The starting design is an antibody Fv that sits against a helix and the following loop of its target, a dodecin family protein from Actinomycetota. Every complex here is a model, and every binding outcome is a prediction drawn from it.

Target: MRYAEIRLVSGDVHAVEGTLEEVEKGLSDAARSGQARLAWFKEHDTGDQIGINPAHVAVLRASETSD

Starting design: VH: QVQLPESGPRLVKPSETLSLTCSVSGEFSDDIRDFVTWIRQHPGKGLEWIGNIDYLGIKEYSPSLKTRLTISIDTSKNQFYLRLNSATAADTAVYYCARHYFGSSVDPDDDDESIVWGQGTTVTVSS VL: DIVMTQSPLSLPVTPGEPASISCRSSQSLRLLPNIQLLDWYLQKPGQSPQLLIYLASKRFSGVPDRFSGSGSGTYFTLKISRVEAEDVGVYYCMQLKDELRTFGQGTKVEIK

Computed backbone of the complex, before any changes:
Amino acid sequence: MRYAEIRLVSGDVHAVEGTLEEVEKGLSDAARSGQARLAWFKEHDTGDQIGINPAHVAVLRASETSD
Amino acid sequence: QVQLPESGPRLVKPSETLSLTCSVSGEFSDDIRDFVTWIRQHPGKGLEWIGNIDYLGIKEYSPSLKTRLTISIDTSKNQFYLRLNSATAADTAVYYCARHYFGSSVDPDDDDESIVWGQGTTVTVSS
Amino acid sequence: DIVMTQSPLSLPVTPGEPASISCRSSQSLRLLPNIQLLDWYLQKPGQSPQLLIYLASKRFSGVPDRFSGSGSGTYFTLKISRVEAEDVGVYYCMQLKDELRTFGQGTKVEIK
Repeated sequence: MRYAEIRLVSGDVHAVEGTLEEVEKGLSDAARSGQARLAWFKEHDTGDQIGINPAHVAVLRASETSD
Repeated sequence: QVQLPESGPRLVKPSETLSLTCSVSGEFSDDIRDFVTWIRQHPGKGLEWIGNIDYLGIKEYSPSLKTRLTISIDTSKNQFYLRLNSATAADTAVYYCARHYFGSSVDPDDDDESIVWGQGTTVTVSS
Repeated sequence: DIVMTQSPLSLPVTPGEPASISCRSSQSLRLLPNIQLLDWYLQKPGQSPQLLIYLASKRFSGVPDRFSGSGSGTYFTLKISRVEAEDVGVYYCMQLKDELRTFGQGTKVEIK
């Protein structure tokens, strides 16, 4: 099961569905569209939609679980 | 296709409102990746970004113009509007609009970025 | 404000020769290690601007492969491997890192 971990400058970490490349594109698309824009992802643990401000991202890591 | 509805120069008196319409053909999606950009170019100068707006009406304004600027959309007409209040000679420029669409990373049938520019409209603010 | 400084401002070229334009920003344009929020535009005489390179190094659809972009952080380069007569015009870099998007001053490329 593939997902990416997004660590924000606040220290909060969110796991979202997608490859590293897919999540990077989501973040760059939002940043290129406008400063107030959020990149929307499906949260890995809950299945809920989560909006991430690209300007607040500190670290992006690929992850997998042994599901 | 992207069009500015007036061809040729447009004259605006100082203190009046500069108003432009950008007509876009084709269907918009309610996707963050589908938006319109406004820029301008003063005579003999480089490009200056004015603002962005998407199909949902979410917008970003240049801070230097923000207090005088309104960008809006009429989705039923596929038209985007720019209003710049209290025009001065410093607003004399060629104004461009462009529709941007970023392709999807997860949909191979929707994979390429596109951008379509209007031809530009010359606006002169003259006393 | 992020200041964008291009060099040179005027670049006379001979067709068939390479050309290189640099762009420096007063702040880092890095969003992520592989994502630099810097675009390159060309405005040919009498035309609307056209996007050439986005995210510092990605060539826009339909742009010939003689155009390439590179750089990261605060220093970026646009290269034309073999200039053609149709490449004349003014080249602009633009940063998208903050709410005020700014263009460089432009580099006028013309045939000597």

Heavy-chain residues carry the prefix H:, light-chain residues L:, and target residues none; numbering is sequential along each chain. CDR-H1, CDR-H3 and much of the light chain meet the helix around Lys25 to Ser33, while CDR-H2 and CDR-L3 reach the loop from Gly34 to Arg37. Each candidate is made from, and compared with, the best design so far, called the template.

Problem: In CDR-H2, H:Glu60 rests on Gln35 and hydrogen-bonds to its backbone. What follows from mutating glutamate 60 to aspartate?

Solution: Computed binding goes up, and this candidate becomes the template. H:Asp60 lies against Gly34, bonds to the Gln35 and Ala36 backbones, and forms a salt bridge with Arg37. The shorter side chain probably places its charge better for this loop.

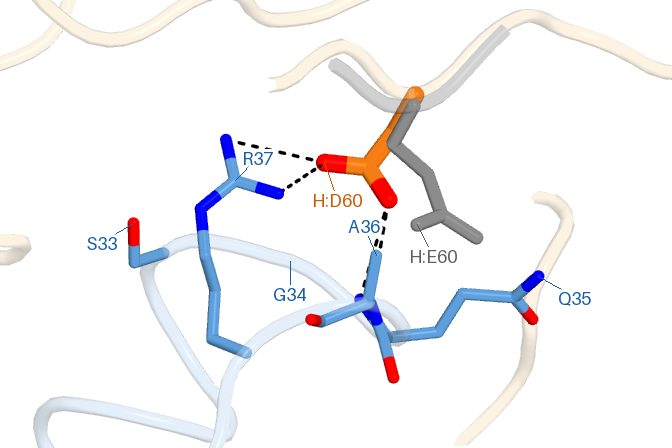
Glutamate 60 to aspartate at H:60 beside Gly34, Gln35, Ala36 and Arg37, with the old side chain gray, the new one orange and target residues blue. The close-ups each come from a single predicted structure, whose polar contacts are dashed; some don't hold up in repeat predictions, and the text doesn't count them.

Problem: Next door, H:Lys59 only grazes Ala36 and Arg37. How does lysine 59 to threonine fare?

Solution: Computed binding holds level, and the template stays. Threonine merely brushes Arg37, suggesting that neither side chain contributes much.

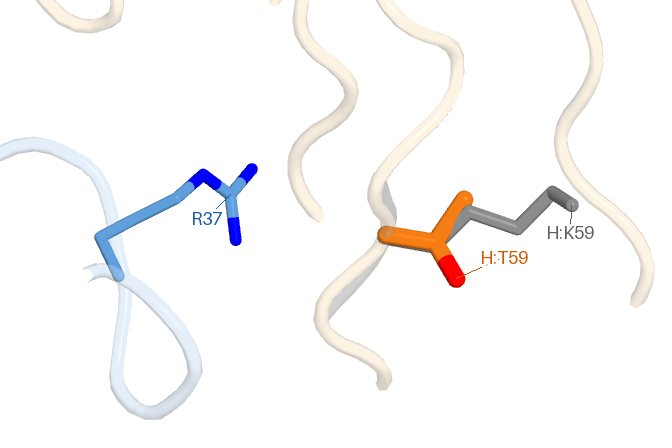
Lysine 59 to threonine at H:59, near Arg37.

Problem: H:Asp60 engages the loop backbone and Arg37. What about aspartate 60 to glutamine?

Solution: The candidate ranks lower. Glutamine touches Gly34 and Gln35 and keeps the Gln35 backbone bond, but loses the Ala36 bond and the salt bridge. Since glutamate also trails aspartate, short reach and negative charge together seem to suit this position.

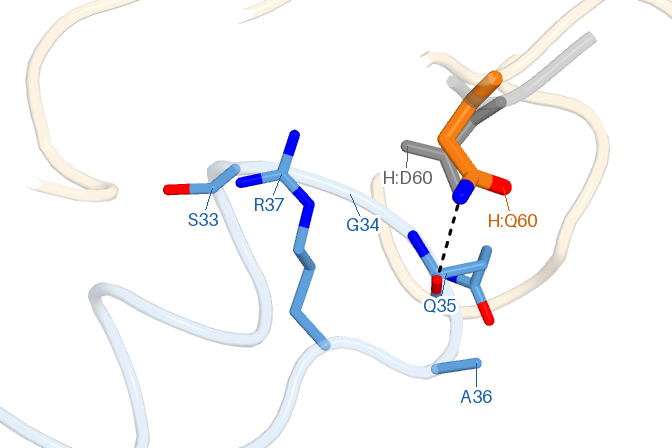
Aspartate 60 to glutamine at H:60, with Ser33 through Arg37.

Problem: In CDR-H3, H:Ser105 leans on Lys25 of the helix. What does serine 105 to glycine do?

Solution: The ranking is essentially unchanged, so the template stands. Glycine hardly reaches Lys25, which implies that the serine contact is worth little.

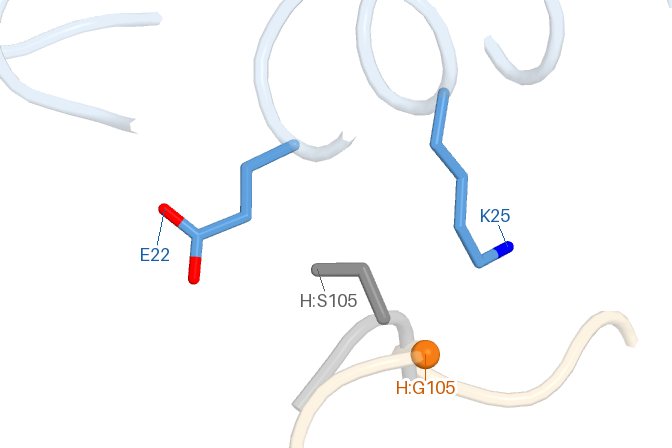
Serine 105 to glycine at H:105, near Glu22 and Lys25.

Problem: In CDR-L3, L:Leu96 packs against Arg32. How does leucine 96 to glycine compare?

Solution: Computed binding goes down. Glycine only skims Ala31, and H:Asp60 loses its Ala36 bond. Leucine likely supports the long hydrocarbon stem of Arg32, which glycine cannot do.

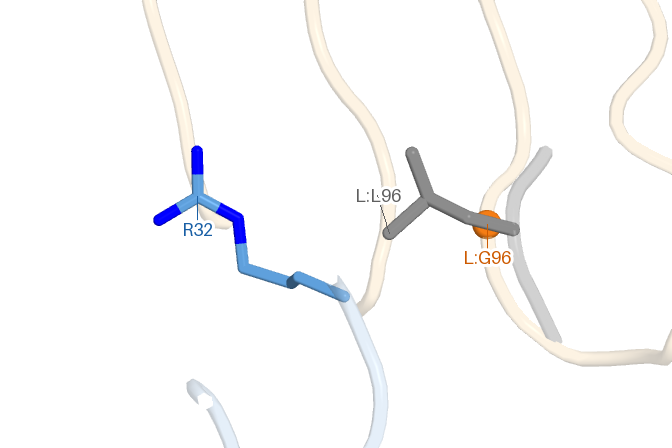
Leucine 96 to glycine at L:96, beside Arg32.

Problem: In CDR-L1, L:Leu37 sits on Ala31 of the helix. What happens with leucine 37 to phenylalanine?

Solution: The mutation is computed to be strongly unfavorable. The ring touches Ser28 as well as Ala31, but may be too bulky or rigid to settle against the helix.

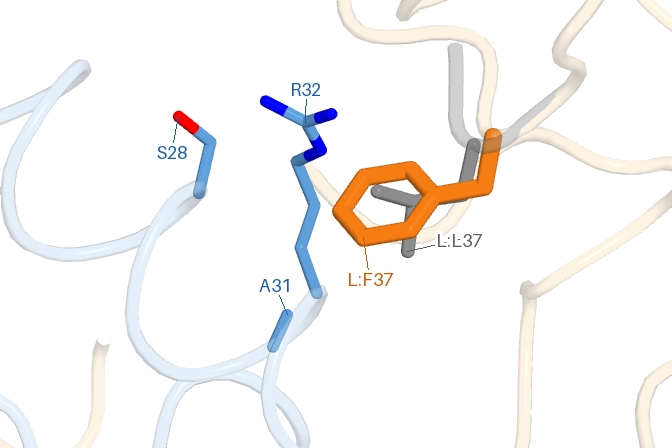
Leucine 37 to phenylalanine at L:37, with Ser28, Ala31 and Arg32.

Problem: The template still has L:Leu37 on Ala31. What about leucine 37 to valine?

Solution: This candidate ranks far lower. Valine makes no lasting target contact, and L:Leu32 leaves Leu60; a new salt bridge between L:Asp39 and Arg32 does not compensate. With larger and smaller residues both costly, the site appears to need leucine's size and shape.

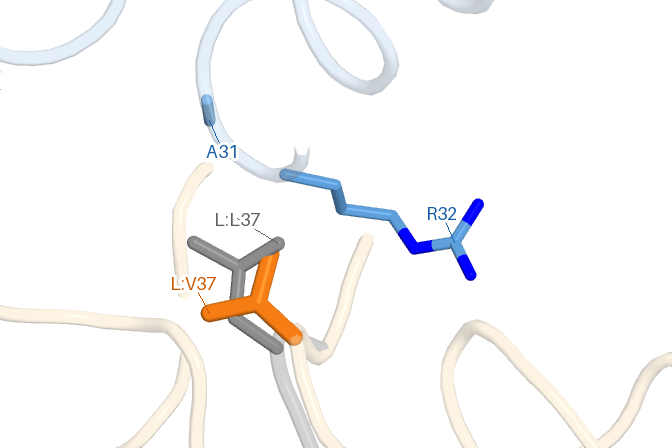
Leucine 37 to valine at L:37, with Ala31 and Arg32.

Problem: In CDR-H2, H:Ile58 packs against Arg37 and hydrogen-bonds to it through its own backbone. Where does isoleucine 58 to asparagine land?

Solution: It ranks higher and becomes the template. Asparagine keeps the same contacts, so they do not explain the gain. Elsewhere, H:Ile32 meets Ser33, L:Leu55 meets Ser28, H:Phe102 replaces H:Gly103 in bonding to Lys25, and H:Asp60 loses its Ala36 bond. A small resettling of the interface may be responsible.

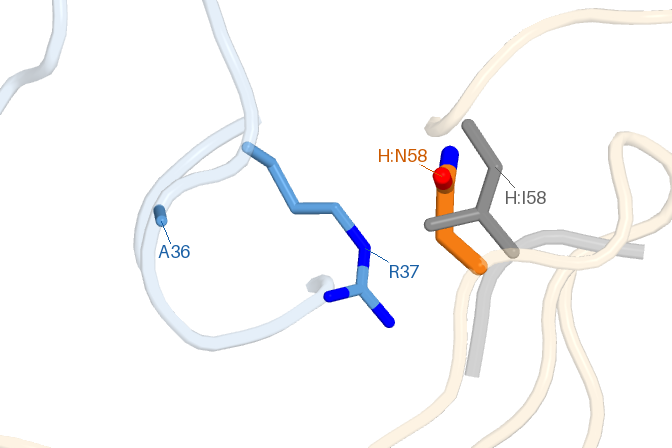
Isoleucine 58 to asparagine at H:58, beside Ala36 and Arg37.

Problem: In CDR-H1, H:Arg33 packs against and forms a salt bridge with Asp29, and lies near the similarly charged Lys25. What comes of arginine 33 to leucine?

Solution: The mutation is computed to be favorable and is carried forward. Leucine nestles against Asp29, Ala30, Ser33 and Arg37, and its backbone bonds to Ser33, taking over contacts from H:Ile32. H:Phe35 also gains Arg32, and H:Phe102 gains Ser33. Closer packing and relief from repulsion plausibly outweigh the lost salt bridge.

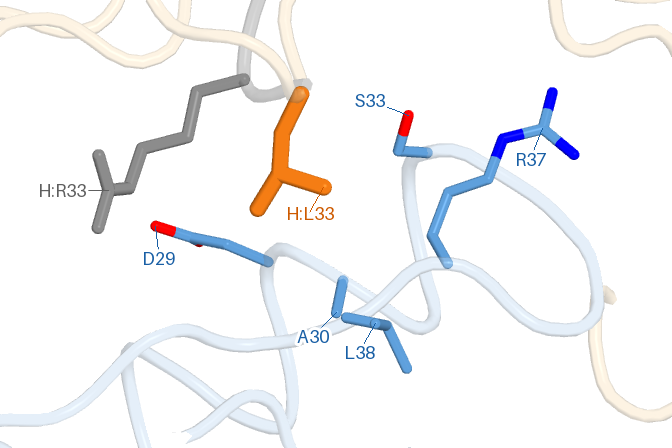
Arginine 33 to leucine at H:33, among Asp29, Ala30, Ser33, Arg37 and Leu38.

Problem: In CDR-H3, H:Pro108 just brushes Glu22. How does proline 108 to valine do?

Solution: Computed binding scarcely moves, and proline stays. Valine reaches Glu21, Glu22 and Lys25, but a nonpolar group probably earns little among these charged residues.

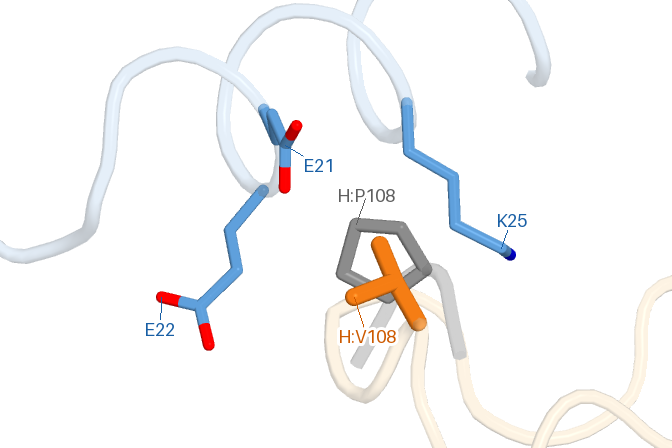
Proline 108 to valine at H:108, near Glu21, Glu22 and Lys25.

Problem: In CDR-L3, L:Asp98 hydrogen-bonds to Gln35 through its backbone. What is the effect of aspartate 98 to glycine?

Solution: The candidate ranks alongside the template and is not adopted. Glycine makes the same bond, which needs no side chain.

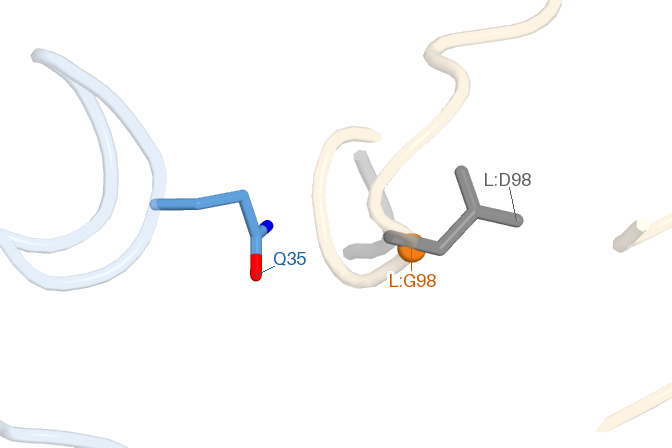
Aspartate 98 to glycine at L:98, beside Gln35.

Problem: In CDR-H3, H:Glu113 forms a salt bridge with Arg32 while sitting near the negative Asp29. What about glutamate 113 to aspartate?

Solution: The mutation is computed to be neutral, and glutamate remains. Aspartate keeps both the attraction and the repulsion, so either length seems to serve.

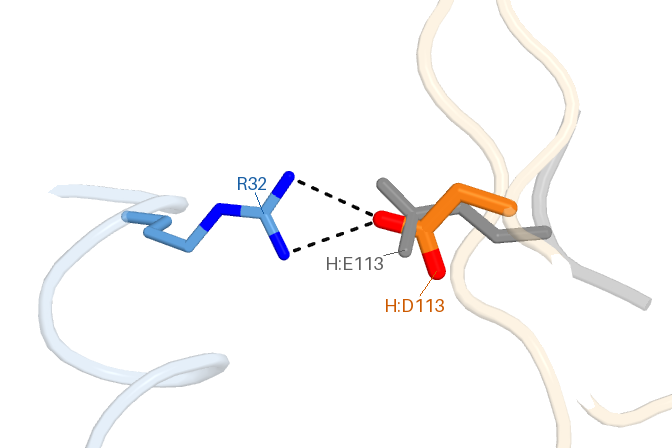
Glutamate 113 to aspartate at H:113, facing Arg32.

Problem: H:Asn58 holds Arg37 by packing and a backbone bond. With H:Leu33 now present, what does asparagine 58 to isoleucine do?

Solution: Computed binding stays about the same, and the template keeps asparagine. Isoleucine makes the same contacts. Asparagine's earlier advantage may therefore depend on its surroundings, or be less robust than it looked.

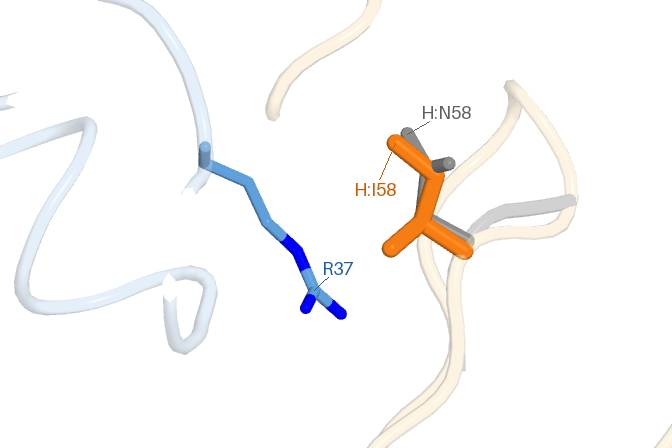
Asparagine 58 to isoleucine at H:58, beside Arg37.

Problem: In CDR-H3, H:Ile115 has no persistent contact with the target. How does isoleucine 115 to glutamate fare?

Solution: Computed binding goes down sharply. Glutamate makes no steady contact either, but H:Leu33 loses Ala30 and Ser33 while H:Ile32 moves in. The effect looks indirect: a charge here may disturb the antibody's own packing and shift its loops.

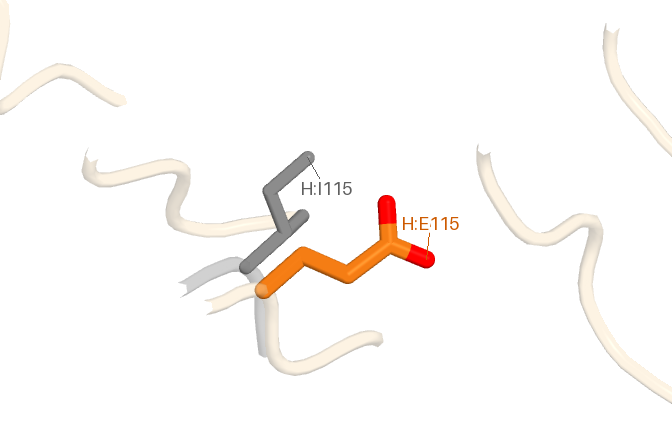
Isoleucine 115 to glutamate at H:115, with the old binder laid onto the new pose and no target residue near enough to draw.

Problem: In the present template, H:Ser105 no longer touches the target consistently. What follows from serine 105 to aspartate?

Solution: The ranking holds steady, and serine stays. Aspartate finds no regular partner; as with glycine, the position seems tolerant.

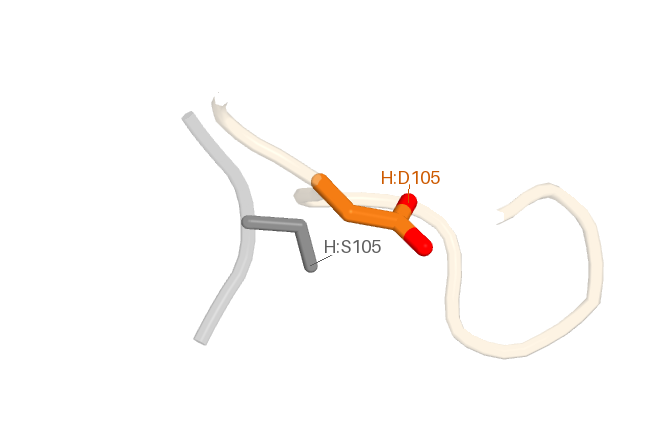
Serine 105 to aspartate at H:105, with no target residue near enough to draw.

The best design carries H:Leu33, H:Asn58 and H:Asp60. It ranks far higher than the start, and its interface is predicted with confidence.

Final design: VH: QVQLPESGPRLVKPSETLSLTCSVSGEFSDDILDFVTWIRQHPGKGLEWIGNIDYLGNKDYSPSLKTRLTISIDTSKNQFYLRLNSATAADTAVYYCARHYFGSSVDPDDDDESIVWGQGTTVTVSS VL: DIVMTQSPLSLPVTPGEPASISCRSSQSLRLLPNIQLLDWYLQKPGQSPQLLIYLASKRFSGVPDRFSGSGSGTYFTLKISRVEAEDVGVYYCMQLKDELRTFGQGTKVEIK

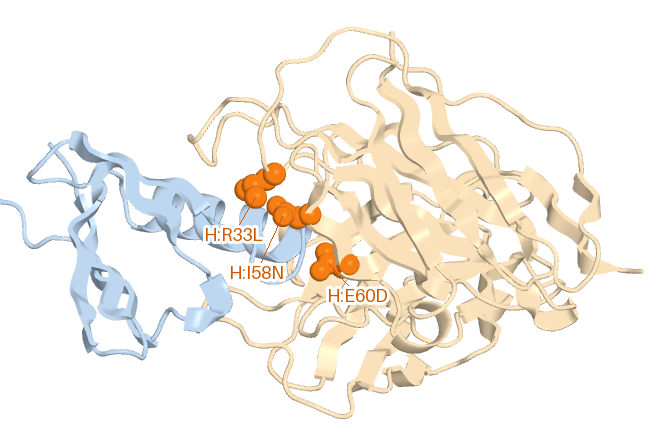
The final complex, target pale blue and binder pale orange, with side chains that differ from the start as orange spheres.

What does this target want? Along the helix, the predictions favor well-fitted nonpolar side chains: leucine at H:33 against Asp29, Ala30 and Ser33, at L:37 against Ala31, and at L:96 against Arg32. At the loop, they favor a short acid at H:60 that reaches both the Gln35 backbone and Arg37. Either acid at H:113 pairs with Arg32, and either asparagine or isoleucine serves at H:58 once H:Leu33 is present. H:59, H:105, H:108 and L:98 tolerate the substitutions tried.

The predictions argue against arginine at H:33, a longer side chain at H:60, resizing L:Leu37, stripping away L:Leu96, and placing an acid at H:115, even though that position lies away from the target.